Reading a nanobody interface on a zinc finger protein, trial by trial

The target is a YgiT-type zinc finger protein from Candidatus Woesearchaeota archaeon.

Target sequence: MKKCYICGKGELKKKIIPYKLYGIEVGKYKGEKCTKCGEVFYSEEEVDRMTKRVKELGLWGLETKTKVTKVGNSLDIRINKKIVEFLNIKQGEEVTIYPESKGKLVITI

Starting nanobody, numbered sequentially from its first residue: QVQLQESGGGLVQPGGSLRLSCAASGSLFRFLITGWYRQPPGKQREWVATIYFYGVKLYADSVKGRFAISRDNAKNTVYLQMNDLKPEDTAVYYCNARSDYTESWGQGTQVTVSS

Structure prediction before any mutation:
């Protein structure tokens, strides 16, 4: 049996590992998991399969840019469809908005 | 675009350890794929390790079992812990951060493994 490449103390066990991202099931992937530190090692082929699935699920590239727009006497920020779907925001939903710093606005759903 | 600055390089004896850090400034670091590359003297830049924004890690075969990549999104920093260093690990180490739309490189930090 192989020793863990990270801690050097545990043994690597082959497992099929359910993988979740942001609480969403991405799939099950073959990996080798350390019995001591819990680190998991995947082949490049498995990582490619993971990446493809992450993109299909809309979990890839959630960074977006938008322009501030003016509506009446106030300013609006359009939330990109990808982020709306990820956060499951509904029309009419109440959110909390506050500045965290001079350059950072937080919206709590 | 993020701006990247590596640190932690230096001179170390074979078998020793170093921890490289790469501090990012600018936009949303947590959504980027980050990693380390190195350029040995007189050779082309080669891939070392990658950490995806979703936490999955990949390593080049030459460093598996000796190096560990990690990152701290709160500090916008990616790390490379290098253990059991060998003379062939001597190189300028570069941090990389990328998305589908952007790619940024640091200026590099020298690692020298020598008696």

All structures and changes in binding described here are computed predictions, not measurements.

1. Q: The first parent is the starting nanobody, and the substitution is Val56Pro, in CDR2. Does it help or hurt?
A: It is predicted to improve binding, so Pro56 is carried forward. Val56 packs against the target's Tyr19, Val47 and Met50; Pro56 keeps Val47 and Met50 but gives up Tyr19. Elsewhere, the binder's Tyr54 gains a side-chain hydrogen bond to the backbone of Thr51, and its Asp100 gains a salt bridge with Lys55. Proline is stiffer than valine, which may help hold the loop in a binding shape.

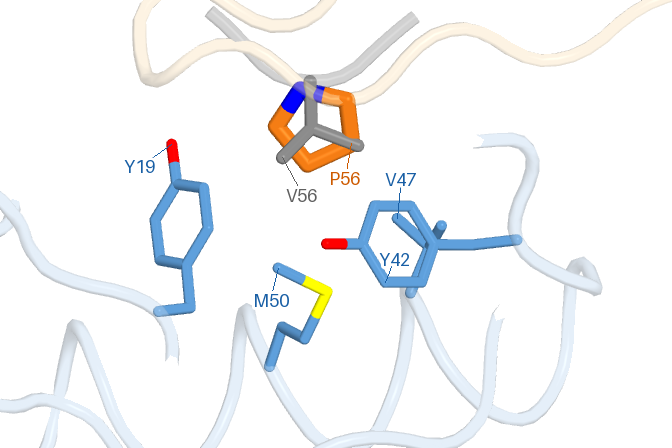
Close-up of Val56Pro with target residues Tyr19, Tyr42, Val47 and Met50; the old side chain is gray, the new one orange and the target's residues blue. Dashes in these pictures mark polar contacts in a single prediction; a bond that most other predictions lack is treated as absent in the text.

2. Q: Trial 2 joins Tyr54Gly, in CDR2, to Asp100Ile, in CDR3. What becomes of the parent's binding?
A: The pair is strongly deleterious by prediction, and the parent stays. Tyr54 packs against Tyr19, Leu21, Met50, Thr51, Val54 and Trp60 of the target, and hydrogen-bonds to Tyr19, Val47 and Thr51. Asp100 pairs with Lys55 and hydrogen-bonds to Trp60. With both replaced, the model finds no docking it can trust. Glycine has no side chain to fill that space and isoleucine has no charge, but the two losses cannot be separated here.

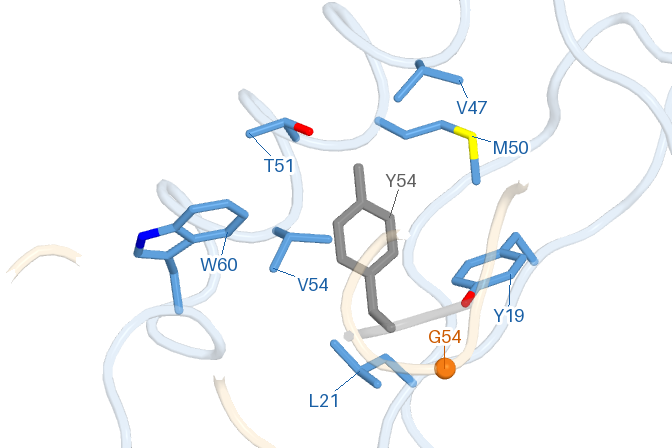
Close-up of Tyr54Gly, laid onto the earlier design's pose, with target residues Tyr19, Leu21, Val47, Met50, Thr51, Val54 and Trp60.

3. Q: Leu58Phe, near the end of CDR2, exchanges one hydrophobic side chain for a larger one. Is the extra size useful?
A: The predicted effect is negative, and large; the parent is kept. Leu58 packs against the target's Glu44 and Val47, whereas the phenylalanine version yields no reliable complex. The likeliest reading is that the bulkier ring does not fit where leucine does.

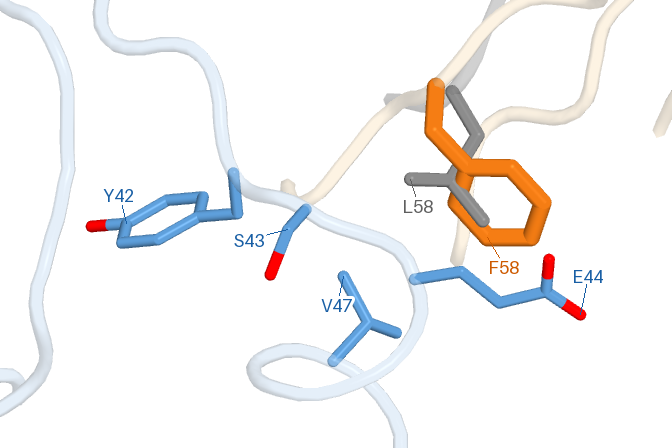
Close-up of Leu58Phe with target residues Tyr42, Ser43, Glu44 and Val47.

4. Q: In CDR1, Arg30Ser + Leu32Val removes a positive charge and trims a hydrophobic side chain. How does the pair compare with the parent?
A: It is superior by the score, and both substitutions join the parent. Arg30 lies near the target's Lys104, a like charge; Ser30 makes no lasting contact. Leu32 had none either, but Val32 packs against Trp60. The binder's Tyr52 now also meets Trp60, and Phe53 meets Leu21. In exchange, Phe31 loses Glu63, Tyr54 loses Trp60 and Asp100 loses its salt bridge with Lys55. Relief of charge repulsion may contribute, though the pair was not split.

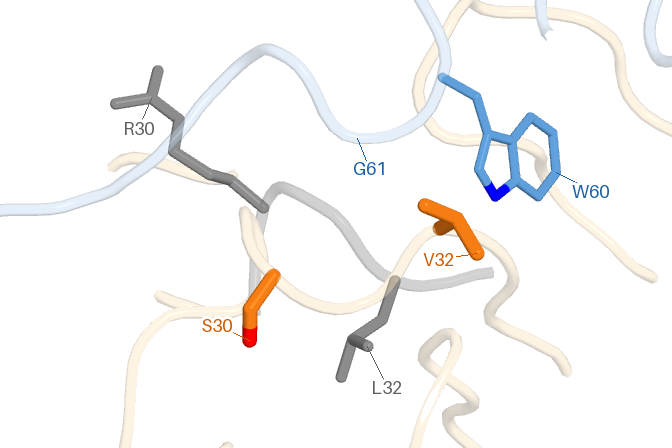
Close-up of Arg30Ser and Leu32Val, with the old binder laid onto the new pose, and target residues Trp60 and Gly61.

5. Q: Trial 5 makes two CDR2 changes, Tyr52Asn + Pro56Phe. Can the loop accept them?
A: They are predicted to impair binding severely, so neither is kept. In the parent, Tyr52 packs against the target's Val47 and Trp60, and Pro56 against Val47 and Met50. The altered loop gives no dependable pose. Asparagine lacks the ring that tyrosine offers Trp60, and phenylalanine is much bulkier than proline; either could be responsible.

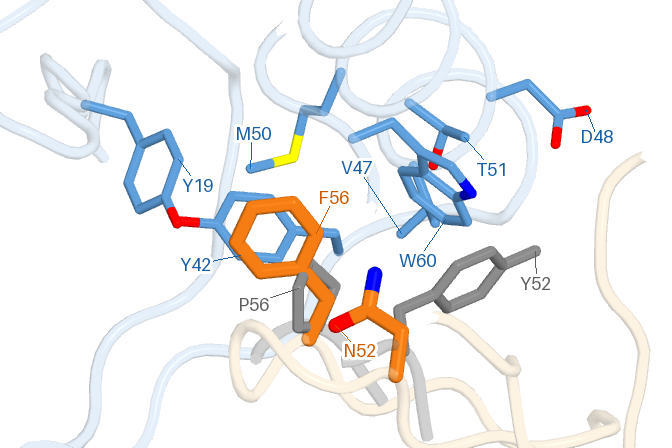
Close-up of Pro56Phe and Tyr52Asn with target residues Tyr19, Tyr42, Val47, Asp48, Met50, Thr51 and Trp60.

6. Q: Val32Ser + Tyr52Ser places a small polar residue in CDR1 and another in CDR2. What does the prediction say?
A: The variant is far inferior by the score, and the parent is unchanged. Val32 packs against Trp60, and Tyr52 against Val47 and Trp60. After the change the predicted docking is no longer credible. Serine is a poor hydrophobic partner for tryptophan, a plausible cause at both positions, though their shares are unknown.

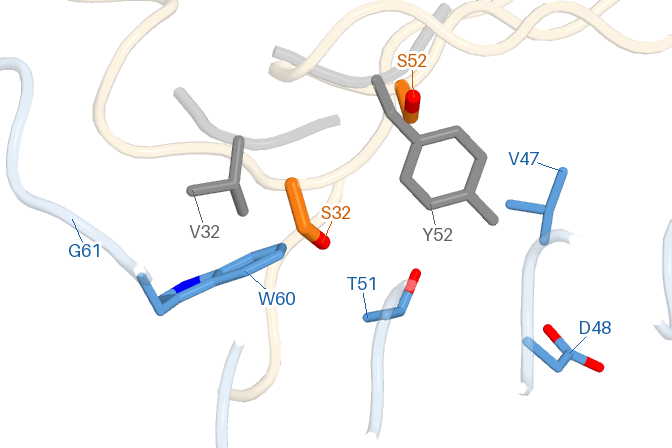
Close-up of Val32Ser and Tyr52Ser with target residues Val47, Asp48, Thr51, Trp60 and Gly61.

7. Q: Val32Leu + Tyr54His restores the starting residue at position 32 in CDR1 and puts a smaller, more polar ring at position 54 in CDR2. Better or worse?
A: Binding is predicted to be worse, and the parent remains. Leu32 loses Trp60 and only grazes Glu63. His54 keeps its backbone hydrogen bond to Tyr19 and a side-chain one to Thr51, but loses its packing on Tyr19 and its bonds to the backbones of Val47 and Thr51; it gains packing on Thr51 and Trp60. The whole pose shifts: Phe31 picks up Glu63, while Tyr52 loses Trp60 and Phe53 loses Leu21. Histidine's polarity may suit this hydrophobic spot poorly, but Leu32 could share the blame.

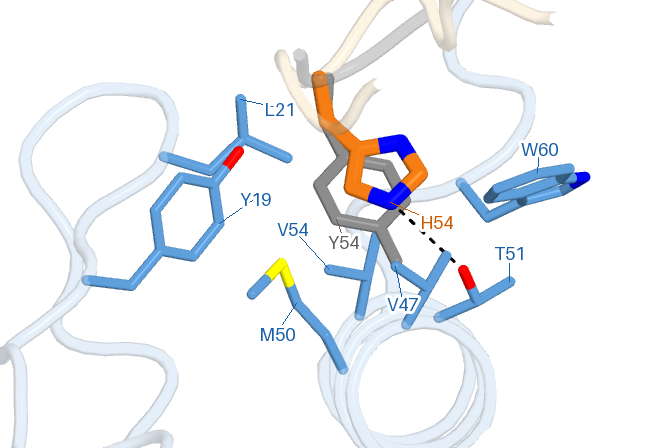
Close-up of Tyr54His with target residues Tyr19, Leu21, Val47, Met50, Thr51, Val54 and Trp60.

8. Q: Tyr54Phe + Tyr59Phe strips a hydroxyl from each of two CDR2 rings. Are the hydroxyls missed?
A: The pair is predicted to be beneficial, and both phenylalanines enter the parent. Phe54 gives up the side-chain hydrogen bonds to Val47 and Thr51, yet retains the backbone bond to Tyr19 and the packing on Tyr19, Leu21, Met50 and Val54, adding Thr51 and Trp60. At position 59 the contact is slight either way, moving from Ile6 to Phe41. A fully nonpolar ring may be more at home among these mostly hydrophobic neighbors.

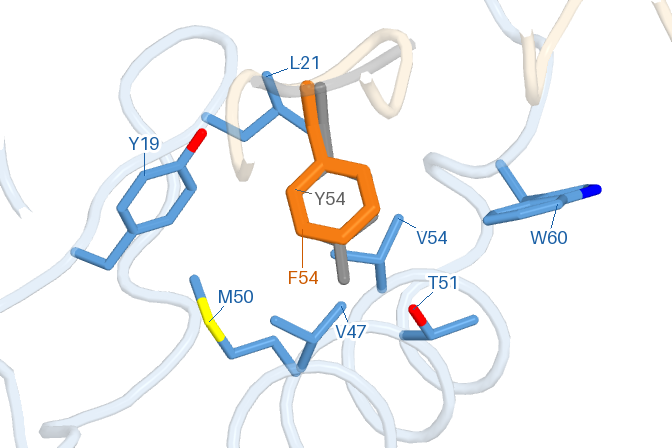
Close-up of Tyr54Phe with target residues Tyr19, Leu21, Val47, Met50, Thr51, Val54 and Trp60.

9. Q: Tyr52Ala + Asp100Thr shortens a CDR2 side chain and removes a negative charge from CDR3. What follows?
A: A large predicted loss of binding, which leaves the parent in place. Tyr52 packs against Val47 and Trp60; Asp100 forms a salt bridge with Lys55 and a hydrogen bond with Trp60. The variant has no trustworthy pose. Alanine cannot replace the ring and threonine cannot replace the charge, so both are suspects.

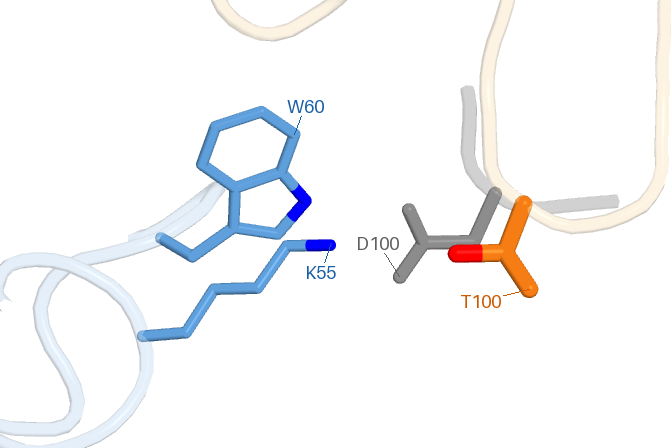
Close-up of Asp100Thr, laid onto the earlier design's pose, with target residues Lys55 and Trp60.

10. Q: Phe53Leu, in CDR2, keeps the side chain hydrophobic but removes its ring. Is hydrophobic character enough?
A: Apparently not: the substitution is strongly deleterious by prediction and is dropped. Phe53 packs against the target's Leu21 and Trp60, and with leucine the model cannot place the binder with confidence. As this is a single change, the loss belongs to position 53, perhaps because the smaller, non-aromatic side chain covers Trp60 less well.

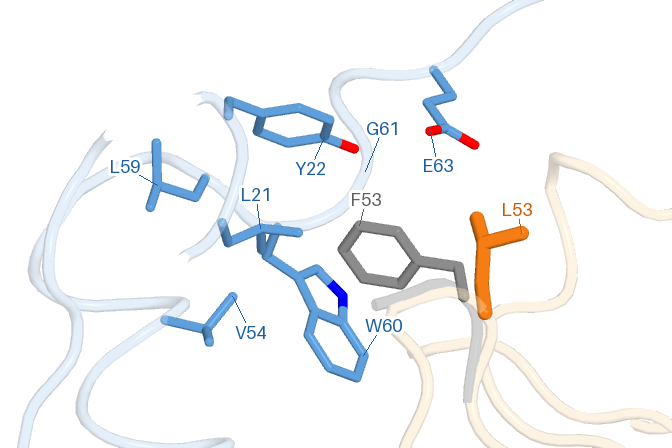
Close-up of Phe53Leu with target residues Leu21, Tyr22, Val54, Leu59, Trp60, Gly61 and Glu63.

11. Q: Phe54Tyr returns one hydroxyl to CDR2 while Phe59 stays. Does the parent gain from it?
A: The tyrosine version is inferior by the score, so Phe54 stays. Tyr54 keeps every packing contact and the backbone bond to Tyr19, and even adds side-chain hydrogen bonds to Thr51 and to the backbones of Val47 and Thr51. The contact list alone therefore does not explain the drop. One possibility is that burying a polar hydroxyl costs more than those bonds return.

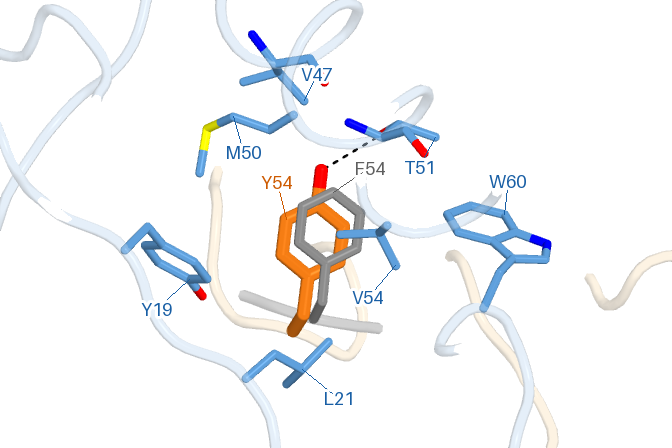
Close-up of Phe54Tyr with target residues Tyr19, Leu21, Val47, Met50, Thr51, Val54 and Trp60.

12. Q: Phe54Pro + Gly55Asp alters two neighbors in CDR2. How well is the change tolerated?
A: Very poorly, according to the prediction, and the parent stands. Phe54 packs broadly, from Tyr19 and Leu21 to Trp60, while Gly55 only brushes Tyr19. No convincing complex survives. Proline lacks the aromatic ring, and aspartate brings size and charge to a tight turn of contacts; the trial does not separate them.

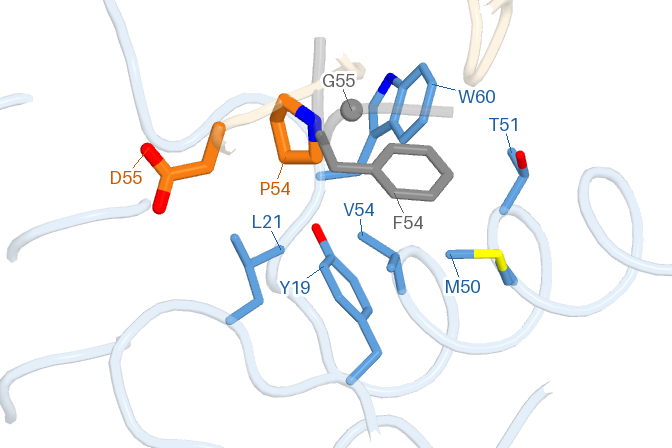
Close-up of Phe54Pro and Gly55Asp with target residues Tyr19, Leu21, Met50, Thr51, Val54 and Trp60.

13. Q: Phe54Tyr now comes with Pro56His, also in CDR2. What does the combination do?
A: It is predicted to weaken binding greatly, and the parent is retained. Pro56 packs against Val47 and Met50, and the new pair leaves no pose worth trusting. Tyr54 alone caused a smaller loss and kept its contacts, so His56 probably adds harm, perhaps because it is more polar than proline beside hydrophobic residues.

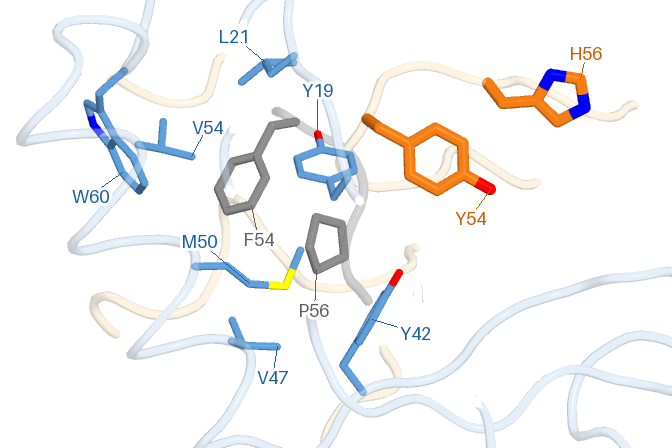
Close-up of Phe54Tyr and Pro56His with target residues Tyr19, Leu21, Tyr42, Val47, Met50, Val54 and Trp60.

14. Q: Gly55Leu gives a CDR2 position with no side chain a sizeable hydrophobic one. Can it find a use?
A: The predicted effect is sharply negative, and glycine is kept. Gly55 makes only slight contact with Tyr19, so little direct contact was at stake, yet the leucine variant has no reliable pose. Most likely there is no room for the added bulk.

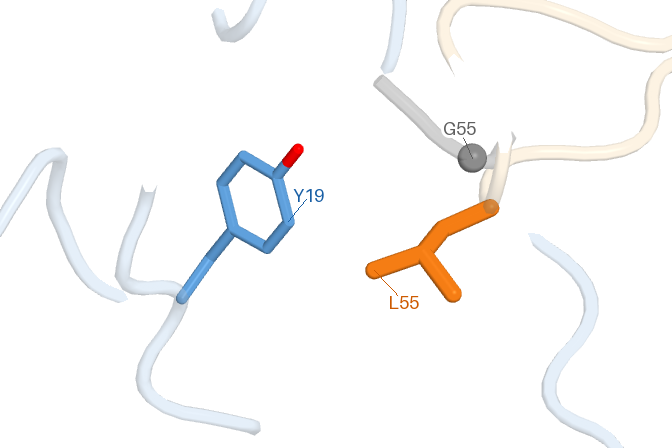
Close-up of Gly55Leu with target residue Tyr19.

15. Q: Leu28Thr + Phe31Ile changes two hydrophobic residues in CDR1, one of them to a polar residue. Does the parent benefit?
A: Yes, the pair is predicted to improve binding, and both substitutions are carried forward. Leu28 packs against Lys65 and Thr66; Thr28 packs on Thr66 and hydrogen-bonds to it. Position 31 has no lasting contact before or after. Nearby, Ser27 and Phe29 gain backbone-to-backbone hydrogen bonds with Lys67 and Lys65, and Ser30's side chain bonds to the backbone of Gly61. A polar threonine plausibly suits this polar stretch, though Ile31's share is unknown.

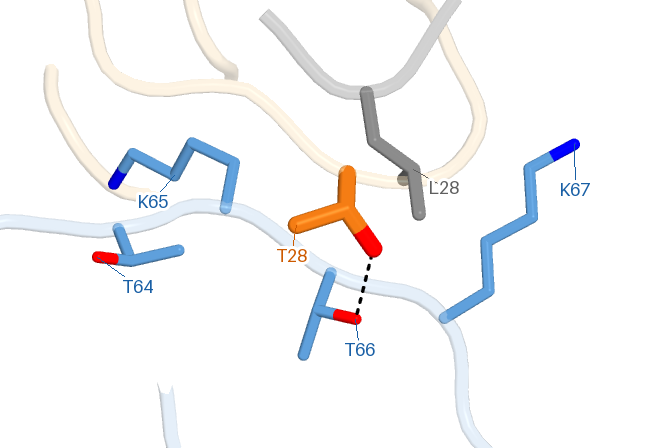
Close-up of Leu28Thr with target residues Thr64, Lys65, Thr66 and Lys67.

16. Q: Phe53Met tries a long, flexible hydrophobic side chain in CDR2. Can it stand in for the ring?
A: It is predicted to impair binding, and Phe53 remains. Met53 leaves Leu21 and Trp60 and packs against Glu63 instead. The CDR1 hydrogen bonds from Ser27, Thr28 and Phe29 to the target disappear too. Methionine lacks an aromatic face for Trp60, which may be why the contact is lost.

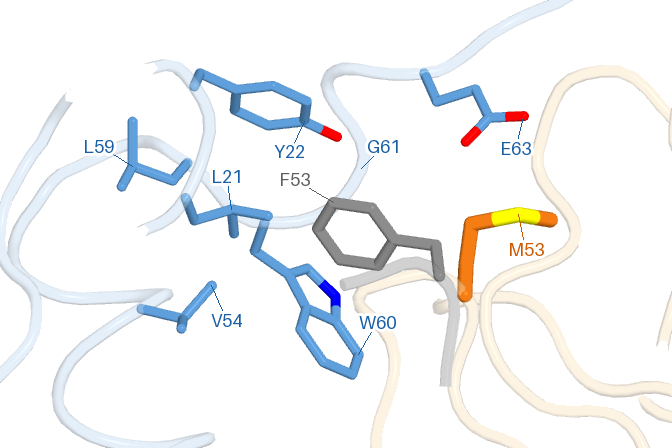
Close-up of Phe53Met with target residues Leu21, Tyr22, Val54, Leu59, Trp60, Gly61 and Glu63.

17. Q: Phe54Ile keeps a nonpolar side chain in CDR2 but not an aromatic one. Is that sufficient?
A: The variant is far inferior by the score, and the parent is unchanged. Phe54 reaches Tyr19, Leu21, Met50, Thr51, Val54 and Trp60; with isoleucine, no docking is predicted with confidence. The smaller, ringless side chain probably cannot cover the same surface.

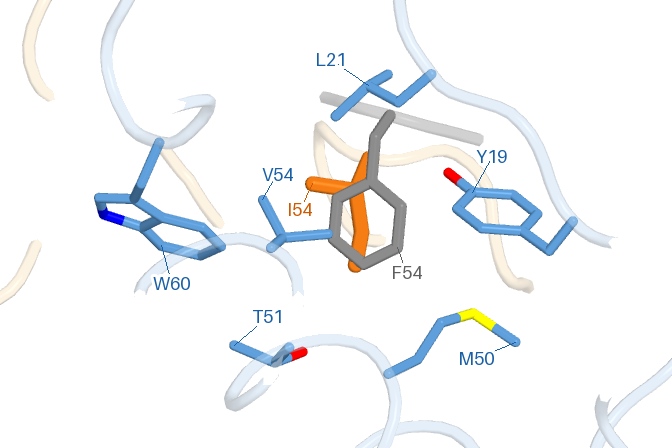
Close-up of Phe54Ile with target residues Tyr19, Leu21, Met50, Thr51, Val54 and Trp60.

18. Q: Ser27Pro + Pro56Leu puts a proline into CDR1 and takes one out of CDR2. What is the net effect?
A: Binding is predicted to be much worse, so neither change is kept. Leu56 actually touches more of the target, adding Tyr19 and Tyr42 to Val47 and Met50, and Phe53 gains Gly61. But Ser27 loses its backbone bond to Lys67, and the bonds from Thr28 to Thr66, Phe29 to Lys65 and Ser30 to Gly61 vanish. Rigid proline may disturb CDR1, though Leu56 is not cleared.

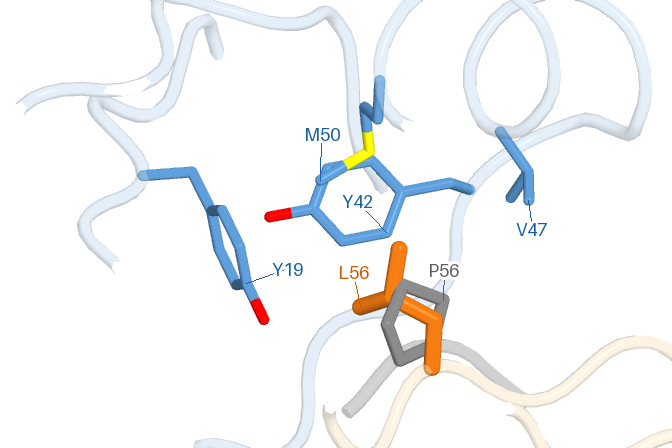
Close-up of Pro56Leu with target residues Tyr19, Tyr42, Val47 and Met50.

The overall best is the design from trial 15, predicted to bind far better than the start. It carries Leu28Thr, Arg30Ser, Phe31Ile, Leu32Val, Tyr54Phe, Val56Pro and Tyr59Phe.

Best design: QVQLQESGGGLVQPGGSLRLSCAASGSTFSIVITGWYRQPPGKQREWVATIYFFGPKLFADSVKGRFAISRDNAKNTVYLQMNDLKPEDTAVYYCNARSDYTESWGQGTQVTVSS

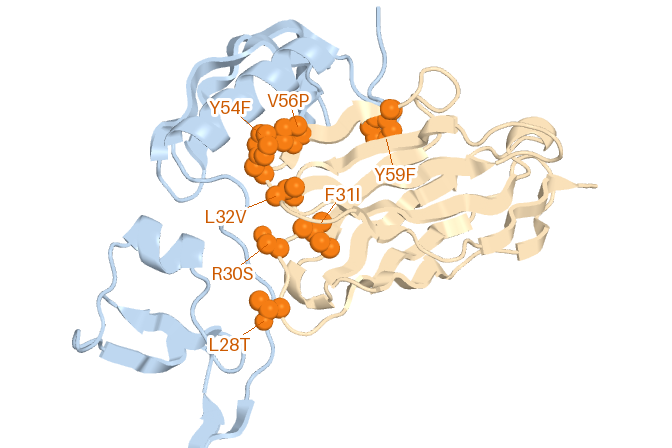
The whole final complex, with the target pale blue, the binder pale orange and the side chains that differ from the start shown as orange spheres.

What this target wants from a binder

The predictions favor a CDR2 that presents aromatic rings to a hydrophobic patch around Tyr19, Leu21, Val47, Met50 and Trp60. Position 54 does best as phenylalanine: tyrosine is worse, and isoleucine much worse. Position 53 also needs phenylalanine, since leucine and methionine both lose ground. Tyr52 looks important too, but its replacements were always tested with a second change. Leucine suits position 58, glycine position 55 and proline position 56, although only the first step to proline was tested alone at 56.

In CDR1, the predictions favor small or polar residues at 28 and 30, facing the stretch from Gly61 to Lys67, and valine at 32 against Trp60; these gains came from pairs. Charge matters at the edges: in the best model Lys57 pairs with Glu39, Arg71 with Glu63, and Asp100 with Lys82. Asp100 is probably worth keeping, though it was never changed alone. What to avoid is extra bulk at 55 or 58, loss of the ring at 53 or 54, and, more tentatively, positive charge at 30 near Lys104 or proline at 27.